Interviewer: A tryptophan sits on the helical face where this antibody Fv meets the Enterobacter chaperone Skp.

The target sequence is: MMKSKSKWASLAATVLLMSLLTGCNESEKGASVIKYVNIDKVLQDSGLLGQEQLHLQAVKARLDTGAELARSRYETMEDAVKTQAMQDDSRLINAQWQAERLQARQVVMNALSSQARQMVSEEGLVAIMPLQGALAVSETMDITEQMSGRLKHHSLSFADLPEVSLKEADVTEVKPGK

The starting Fv is: VH: DVQLQESGPSLVKPSQTLSLTCSVTGDFVRYSSNSWIRKFPGNRLEYMGYVYSPDFYSYNPSLKSRISITRDTSKNQYYLDLNSVTTEDTATYYCANHGGKYWGQGTLVTVSA VL: DIVLTQSPATLSVTPGNSVSLSCRASQSIDKYLHWYQQKSHESPRLLIKYASERVSGIPSRFRGRGRGTRFRLSINSVETEDFGMYFCQQRNMYPLTFGGGTKLEIK

Co-folded model of the target and the binder:
Amino acid sequence: MMKSKSKWASLAATVLLMSLLTGCNESEKGASVIKYVNIDKVLQDSGLLGQEQLHLQAVKARLDTGAELARSRYETMEDAVKTQAMQDDSRLINAQWQAERLQARQVVMNALSSQARQMVSEEGLVAIMPLQGALAVSETMDITEQMSGRLKHHSLSFADLPEVSLKEADVTEVKPGK
Amino acid sequence: DVQLQESGPSLVKPSQTLSLTCSVTGDFVRYSSNSWIRKFPGNRLEYMGYVYSPDFYSYNPSLKSRISITRDTSKNQYYLDLNSVTTEDTATYYCANHGGKYWGQGTLVTVSA
Amino acid sequence: DIVLTQSPATLSVTPGNSVSLSCRASQSIDKYLHWYQQKSHESPRLLIKYASERVSGIPSRFRGRGRGTRFRLSINSVETEDFGMYFCQQRNMYPLTFGGGTKLEIK
């Protein structure tokens, strides 16, 4: 054992050193790594925020058109009935706007989450966490720039624009985009 | 009949805030899309923005954070505030609603030292 | 932003003749285009909404047509009160934008 070790020690020491360095490298690659992202900055730098805003600007225009269509029917109403109809229509338009904002944000966040899951799998991470929840993060744990790069030029598909119409009995109807 | 009337200063110094009021009769500011448009020398029109409700509004990106459109539904008025004005903000300012069906008479605002 | 290009910049016409004004959008705006008239020292007056819907009280000699990126305003048998500026406005996407205008003037 000890006497055969001269040849074994020379080759074994070299192989052991190479094995130890390789083993340590592989072990640290796969161990419990958590990374952090600034979500707002990712959305801004990747262009996802710009796509969301472009879609919502079109949504705003269609809901504003619908609000003006709704107003066309008030001319023949008595004041008390007219005021209630205006209030009801305003409530519907505002509710639809809030729903459209939520739906558009969901499309954006699904794209971010999908990319995050892909990175977790590809890089052997434990998790990717929002930077907002951390008191301090080392520079190497902040992957905001890397995430932004992976989502750069990613094209989002938003729902169809909402449609506003008058339905029978002088009731404004708002149909969400599909 | 719906009538809109702009009021405010006709002369503003550079770097100051331009503040205008639109007074509305014959309609409710509360339930309207309340907009501001300006016309520059040379006949170029710019849609500045609108407010429908606190969460449903839009400002022209060319004005960025300089613009604020607010309303007082108890007075049936809405307002334009434009911060940090320059001579390039010299224009006739209009309030309008109902998708452009009704306009105020317009007020010329000159930005000059 | 959606750019609207109006042509011609100036159009000289003898009263009684007919004219056609052009508005081209940089991208499709479907039918969401309005036409305004503005005479000297007056506020804009809405003539046509949604490309082809004449506003109540607007004379039938004004006719709008178009969809997508190309729109026209026709004025049959121009009258003396028709001289002034004409603007198109798109309402398909915020910020809403105007064309540069066409000046209709007496020949």

How should we read the results?

Designer: All structures and binding verdicts here come from computation, and none from measurement. H: and L: mark the heavy and light chains, unprefixed residues belong to Skp, and numbering is sequential along each chain. The tryptophan is Trp97. Each mutant is compared with the template, the best design so far.

Interviewer: What does H:F56K do in CDR-H2?

Designer: Predicted binding is sharply reduced. H:Phe56 lies against Lys60, Leu63, Ile93 and Trp97, whereas the lysine mutant cannot be placed with confidence. A charged, flexible chain is probably a poor substitute for a ring on this largely nonpolar patch.

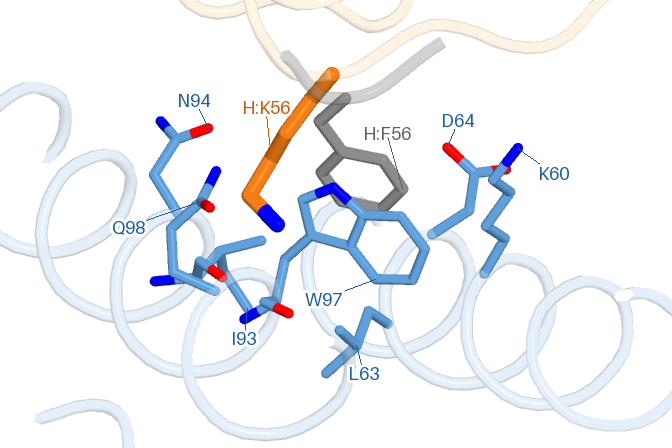
H:F56K is laid onto the earlier pose near Leu63, Ile93 and Trp97, with the old side chain gray, the new one orange and target residues blue. Dashes in these pictures mark polar contacts in a single prediction; the text goes by what most predictions agree on, which may be fewer bonds.

Interviewer: And H:H98E, in CDR-H3?

Designer: The modelled interaction gets stronger, and this mutant becomes the template. H:His98 rests against Arg71 and hydrogen-bonds to it. Glutamate keeps the packing and forms a salt bridge, which plausibly outweighs having the like charge of Glu75 nearby.

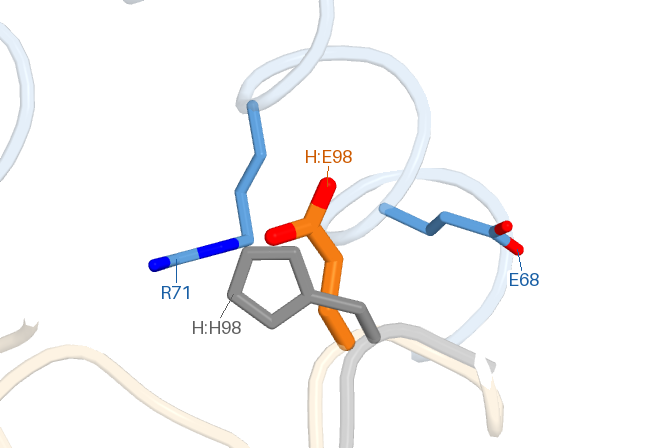
H:H98E is shown with Glu68 and Arg71.

Interviewer: How does H:S33M fare in CDR-H1?

Designer: It scores level with the template, which stays. Serine's hydrogen bond to Asp64 gives way to methionine packing against Asp64 and Ala67, and the light chain adds contact with Leu54 and Asp64. The trade seems even.

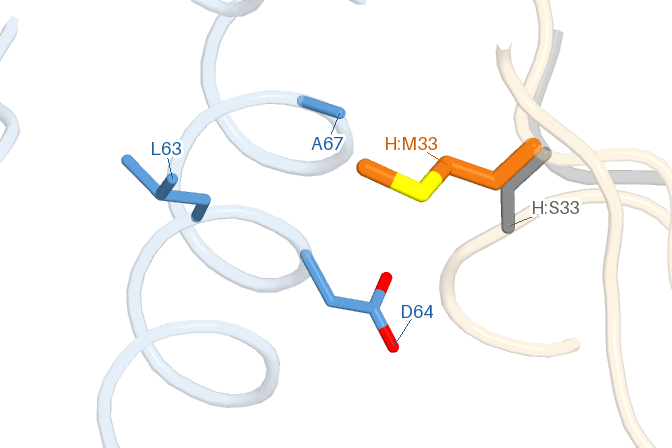
H:S33M is shown with Leu63, Asp64 and Ala67.

Interviewer: What about L:H34Y, in CDR-L1?

Designer: Predicted binding is essentially unchanged, so histidine stays. L:His34 has no consistent contact with Skp, while the longer tyrosine reaches Glu68, leaning on it and forming a hydrogen bond. Why that brings no benefit is unclear.

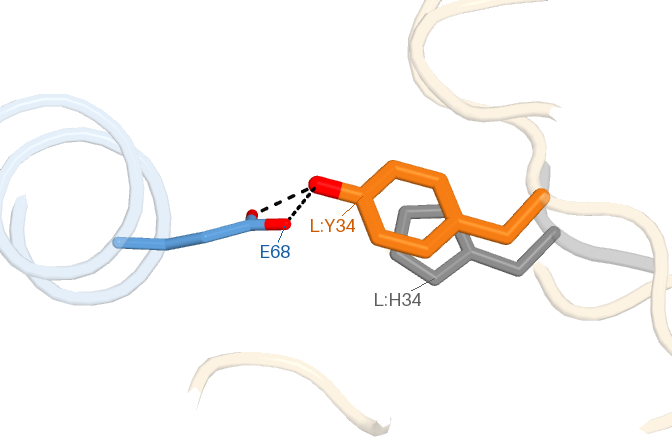
L:H34Y is shown with Glu68.

Interviewer: What happens with H:Y52R, in CDR-H2?

Designer: That is a large predicted loss. H:Tyr52 covers Ala67, Ile93 and Asn94. With arginine the Fv docks differently, and the new side chain pairs with Glu100 and hydrogen-bonds to the Asp160 backbone. The ring probably helps hold the original pose, and the new bonds do not make up for it.

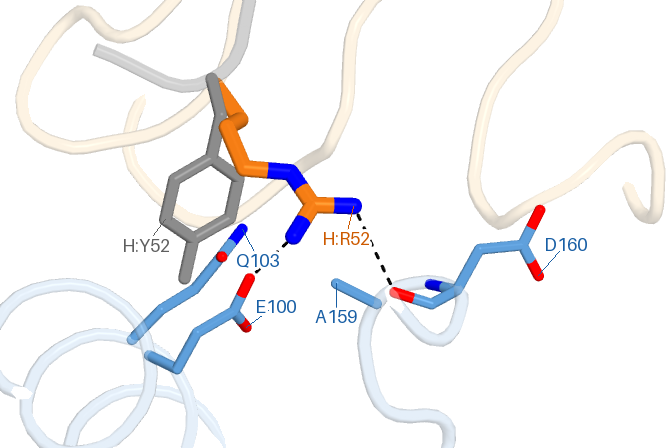
H:Y52R is shown near Glu100, Gln103 and Asp160, with the old binder laid onto the new pose.

Interviewer: Where does L:Y94S, in CDR-L3, leave us?

Designer: The mutant scores about the same and is not adopted. Serine keeps the packing and backbone-to-backbone hydrogen bond with Gln57, but loses tyrosine's contacts with Lys60 and Ala61 and its bond to Asp64. Meanwhile H:Ser32 bonds to Arg71 and H:Ser33 engages Glu68, which may compensate.

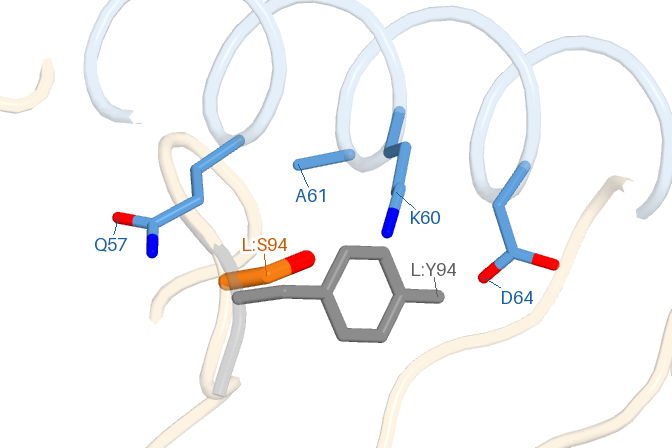
L:Y94S is shown with Gln57, Lys60, Ala61 and Asp64.

Interviewer: And H:R30S, in CDR-H1?

Designer: There is no real predicted gain or loss, and the template stands. Either side chain only grazes Ser90, although H:Tyr52 settles against that residue in the mutant. The position appears peripheral.

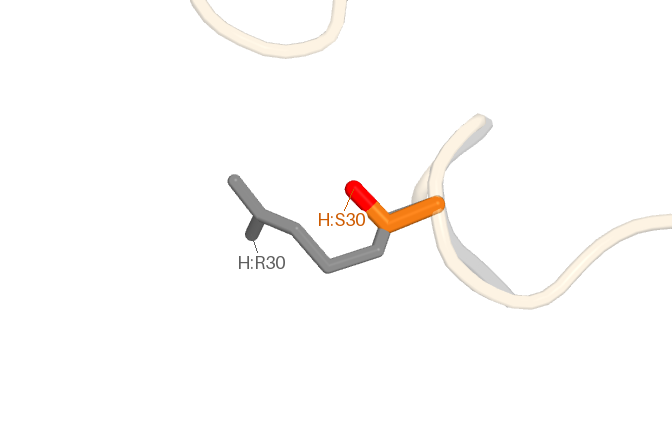
H:R30S is shown with no target residue close enough to be drawn.

Interviewer: What comes of H:D55N, in CDR-H2?

Designer: The modelled interaction holds steady, and we keep aspartate. Both residues hydrogen-bond to Trp97 through their own backbone, which suggests the charge matters little here.

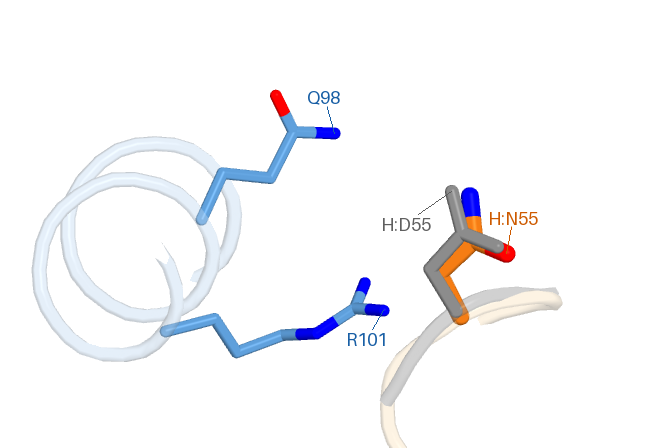
H:D55N is shown with Gln98 and Arg101.

Interviewer: How about L:Y94D, back in CDR-L3?

Designer: It scores above the template and replaces it, joining H:H98E. Aspartate retains only tyrosine's Gln57 contacts. H:Ser32 gains Arg71 and H:Ser33 gains Glu68, while H:Tyr31 leaves Ser90. Serine produces the same new contacts without a predicted gain, so they cannot be the whole explanation. A negative charge near Lys60 may contribute, though no salt bridge appears.

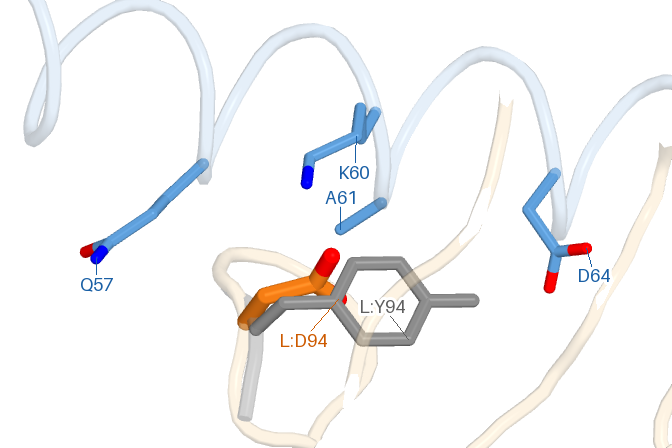
L:Y94D is shown with Gln57, Lys60, Ala61 and Asp64.

Interviewer: What is the verdict on H:S58R, in CDR-H2?

Designer: The modelled interaction gets much weaker. H:Ser58 only brushes Lys60 in the template, yet with arginine no reliable pose emerges. A bulky positive group may crowd this spot or repel the lysine.

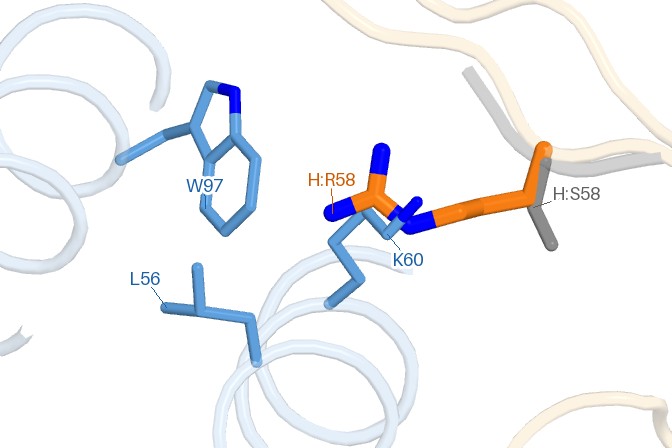
H:S58R is laid onto the earlier pose near Leu56, Lys60 and Trp97.

Interviewer: And H:G99E, in CDR-H3?

Designer: That change is expected to hurt. Glutamate keeps glycine's backbone hydrogen bond to Glu68 and adds packing there, but L:Lys49 loses Leu69 and L:Arg91 stops packing on Thr65. An acid pressed against another acid may push the neighbouring contacts apart.

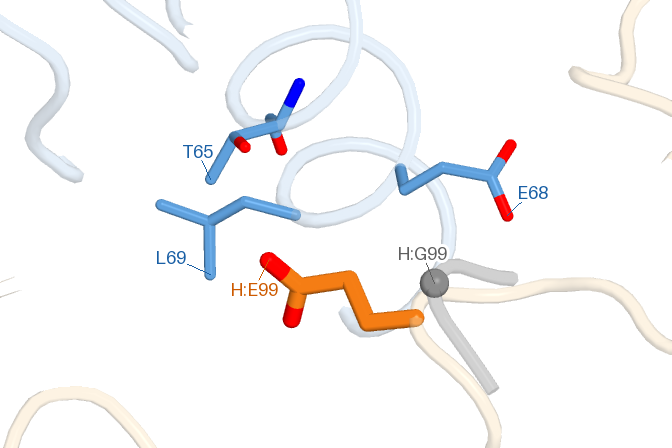
H:G99E is shown with Thr65, Glu68 and Leu69.

Interviewer: What does H:Y50Q do in CDR-H2?

Designer: Predicted binding stays about where it is, as does the template. Tyrosine sits against Asp64, which glutamine hardly reaches. Packing on Ser90, Thr65 and Lys60 appears elsewhere, while H:Ser32 loses Arg71 and H:Ser33 loses Glu68. These shifts seem to cancel.

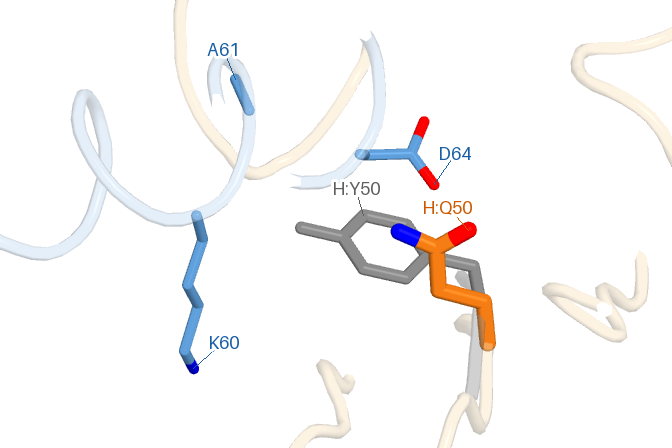
H:Y50Q is shown with Lys60, Ala61 and Asp64.

Interviewer: How does H:Y31V turn out, in CDR-H1?

Designer: It scores far below the template. Valine preserves the backbone bond to Arg71 and the contact with Met86, but misses Gln87, and the H:Gly99 bond to Glu68 also disappears. The tyrosine's broad ring probably braces this end of the interface in a way that a short branched chain cannot.

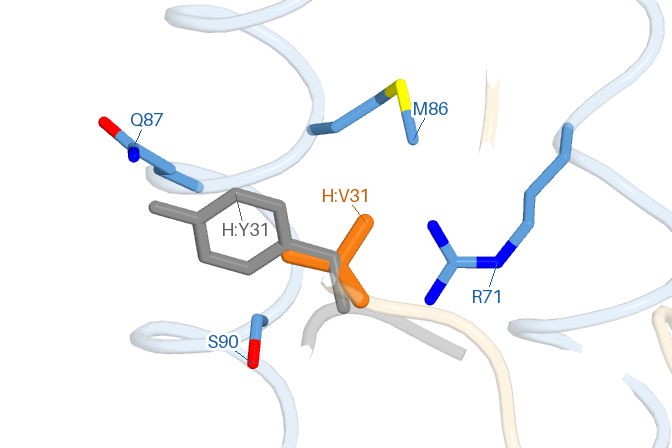
H:Y31V is shown with Arg71, Met86, Gln87 and Ser90.

Interviewer: What about H:D55P, in CDR-H2?

Designer: Predicted binding is reduced. The backbone bond to Trp97 goes, leaving proline in faint contact with Trp97, Gln98 and Arg101. H:Ser53 also loses its bond to Asn94, although L:Asp94 picks up Ala61. Since asparagine is tolerated here, the likely problem is proline's constraint on the loop backbone.

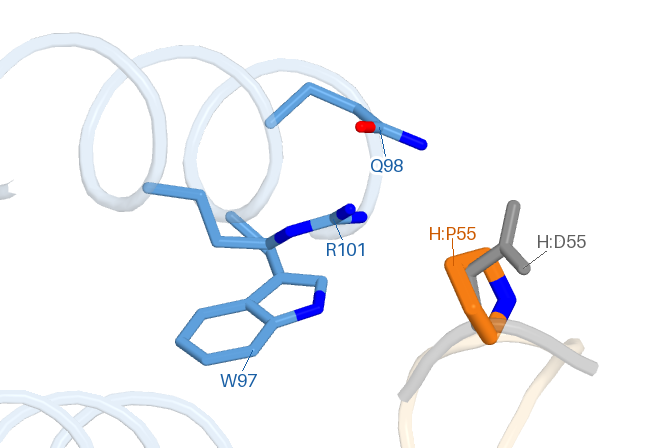
H:D55P is shown with Trp97, Gln98 and Arg101.

Interviewer: And H:D27Y, in CDR-H1?

Designer: The result is a predicted loss. Aspartate's salt bridge to Arg71 becomes simple packing. H:Glu98 regains a bridge to Arg71 that is absent in the current template, and contacts with Ser90 and Thr65 appear, but H:Ser33 loses Glu68 and L:Lys49 loses Leu69. Arg71 seems to prefer an acid here to a ring.

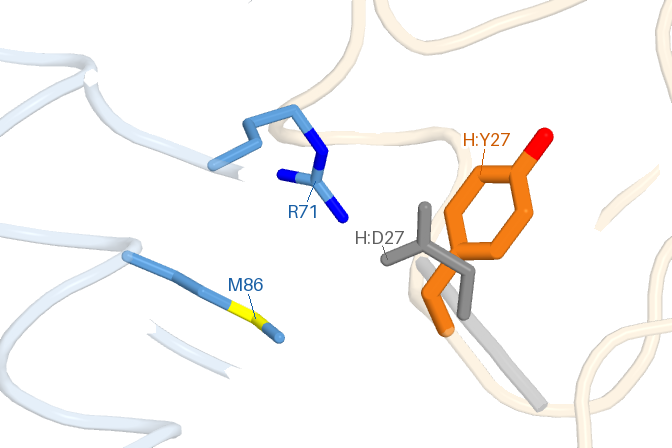
H:D27Y is shown with Arg71 and Met86.

Interviewer: What follows from L:Y32T, in CDR-L1?

Designer: The modelled interaction is no stronger or weaker to speak of, so tyrosine remains. Threonine still touches Arg62 but drops the hydrogen bond to it, and H:Ser32 loses its bond to Arg71. Neither bond appears essential.

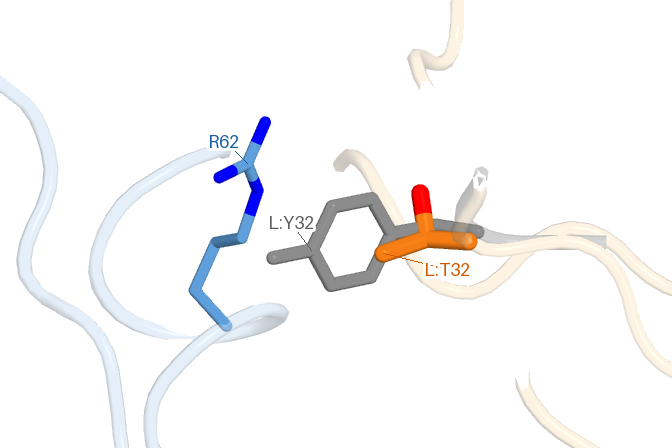
L:Y32T is shown with Arg62.

Interviewer: And L:D94Q, in CDR-L3?

Designer: Glutamine is expected to hurt, so aspartate stays. The Gln57 contacts survive and packing on Lys60 is added, so lost contacts do not explain it. The outcome fits a benefit from negative charge, which glutamine, serine and tyrosine all lack, but that remains an inference.

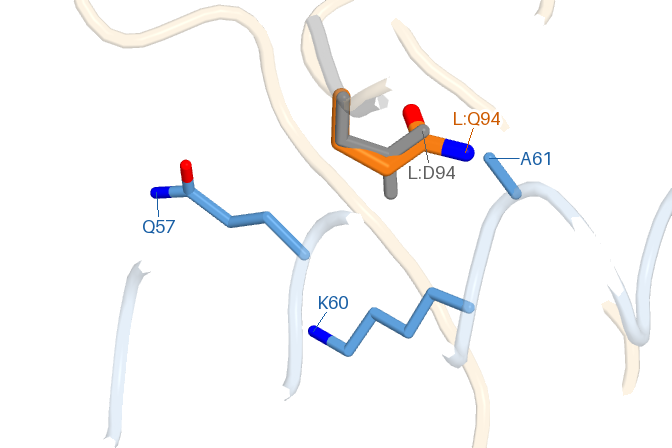
L:D94Q is shown with Gln57, Lys60 and Ala61.

Interviewer: Which design comes out best overall?

Designer: The one carrying H:H98E/L:Y94D, which scores above the start and has a confidently predicted interface. In that model H:Glu98 packs on Arg71 without the salt bridge and bonds to Glu68 through its backbone, while H:Lys101 pairs with Glu75.

Its sequence is: VH: DVQLQESGPSLVKPSQTLSLTCSVTGDFVRYSSNSWIRKFPGNRLEYMGYVYSPDFYSYNPSLKSRISITRDTSKNQYYLDLNSVTTEDTATYYCANEGGKYWGQGTLVTVSA VL: DIVLTQSPATLSVTPGNSVSLSCRASQSIDKYLHWYQQKSHESPRLLIKYASERVSGIPSRFRGRGRGTRFRLSINSVETEDFGMYFCQQRNMDPLTFGGGTKLEIK

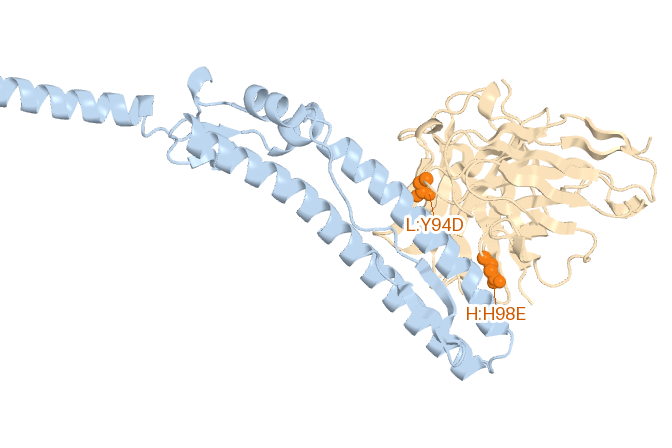
The whole final complex is shown with Skp pale blue, the binder pale orange and the side chains that differ from the start as orange spheres.

Interviewer: So what does this target want from a binder?

Designer: The predictions favor aromatic rings at three positions: H:Phe56 against Leu63, Ile93 and Trp97, H:Tyr52 over Ala67, Ile93 and Asn94, and H:Tyr31 on Met86 and Gln87. The replacement tried at each brings a large predicted loss. They also favor acids at H:27 and H:98 around Arg71, and aspartate at L:94 beside Gln57 and Lys60.

H:55 accepts aspartate or asparagine, either of which preserves the backbone bond to Trp97, while H:30, H:33, H:50, L:32 and L:34 tolerate the changes tried. The models argue against positive side chains at H:52, H:56 and H:58, proline at H:55, and glutamate in place of H:Gly99 next to Glu68. An added contact alone is no assurance of stronger predicted binding.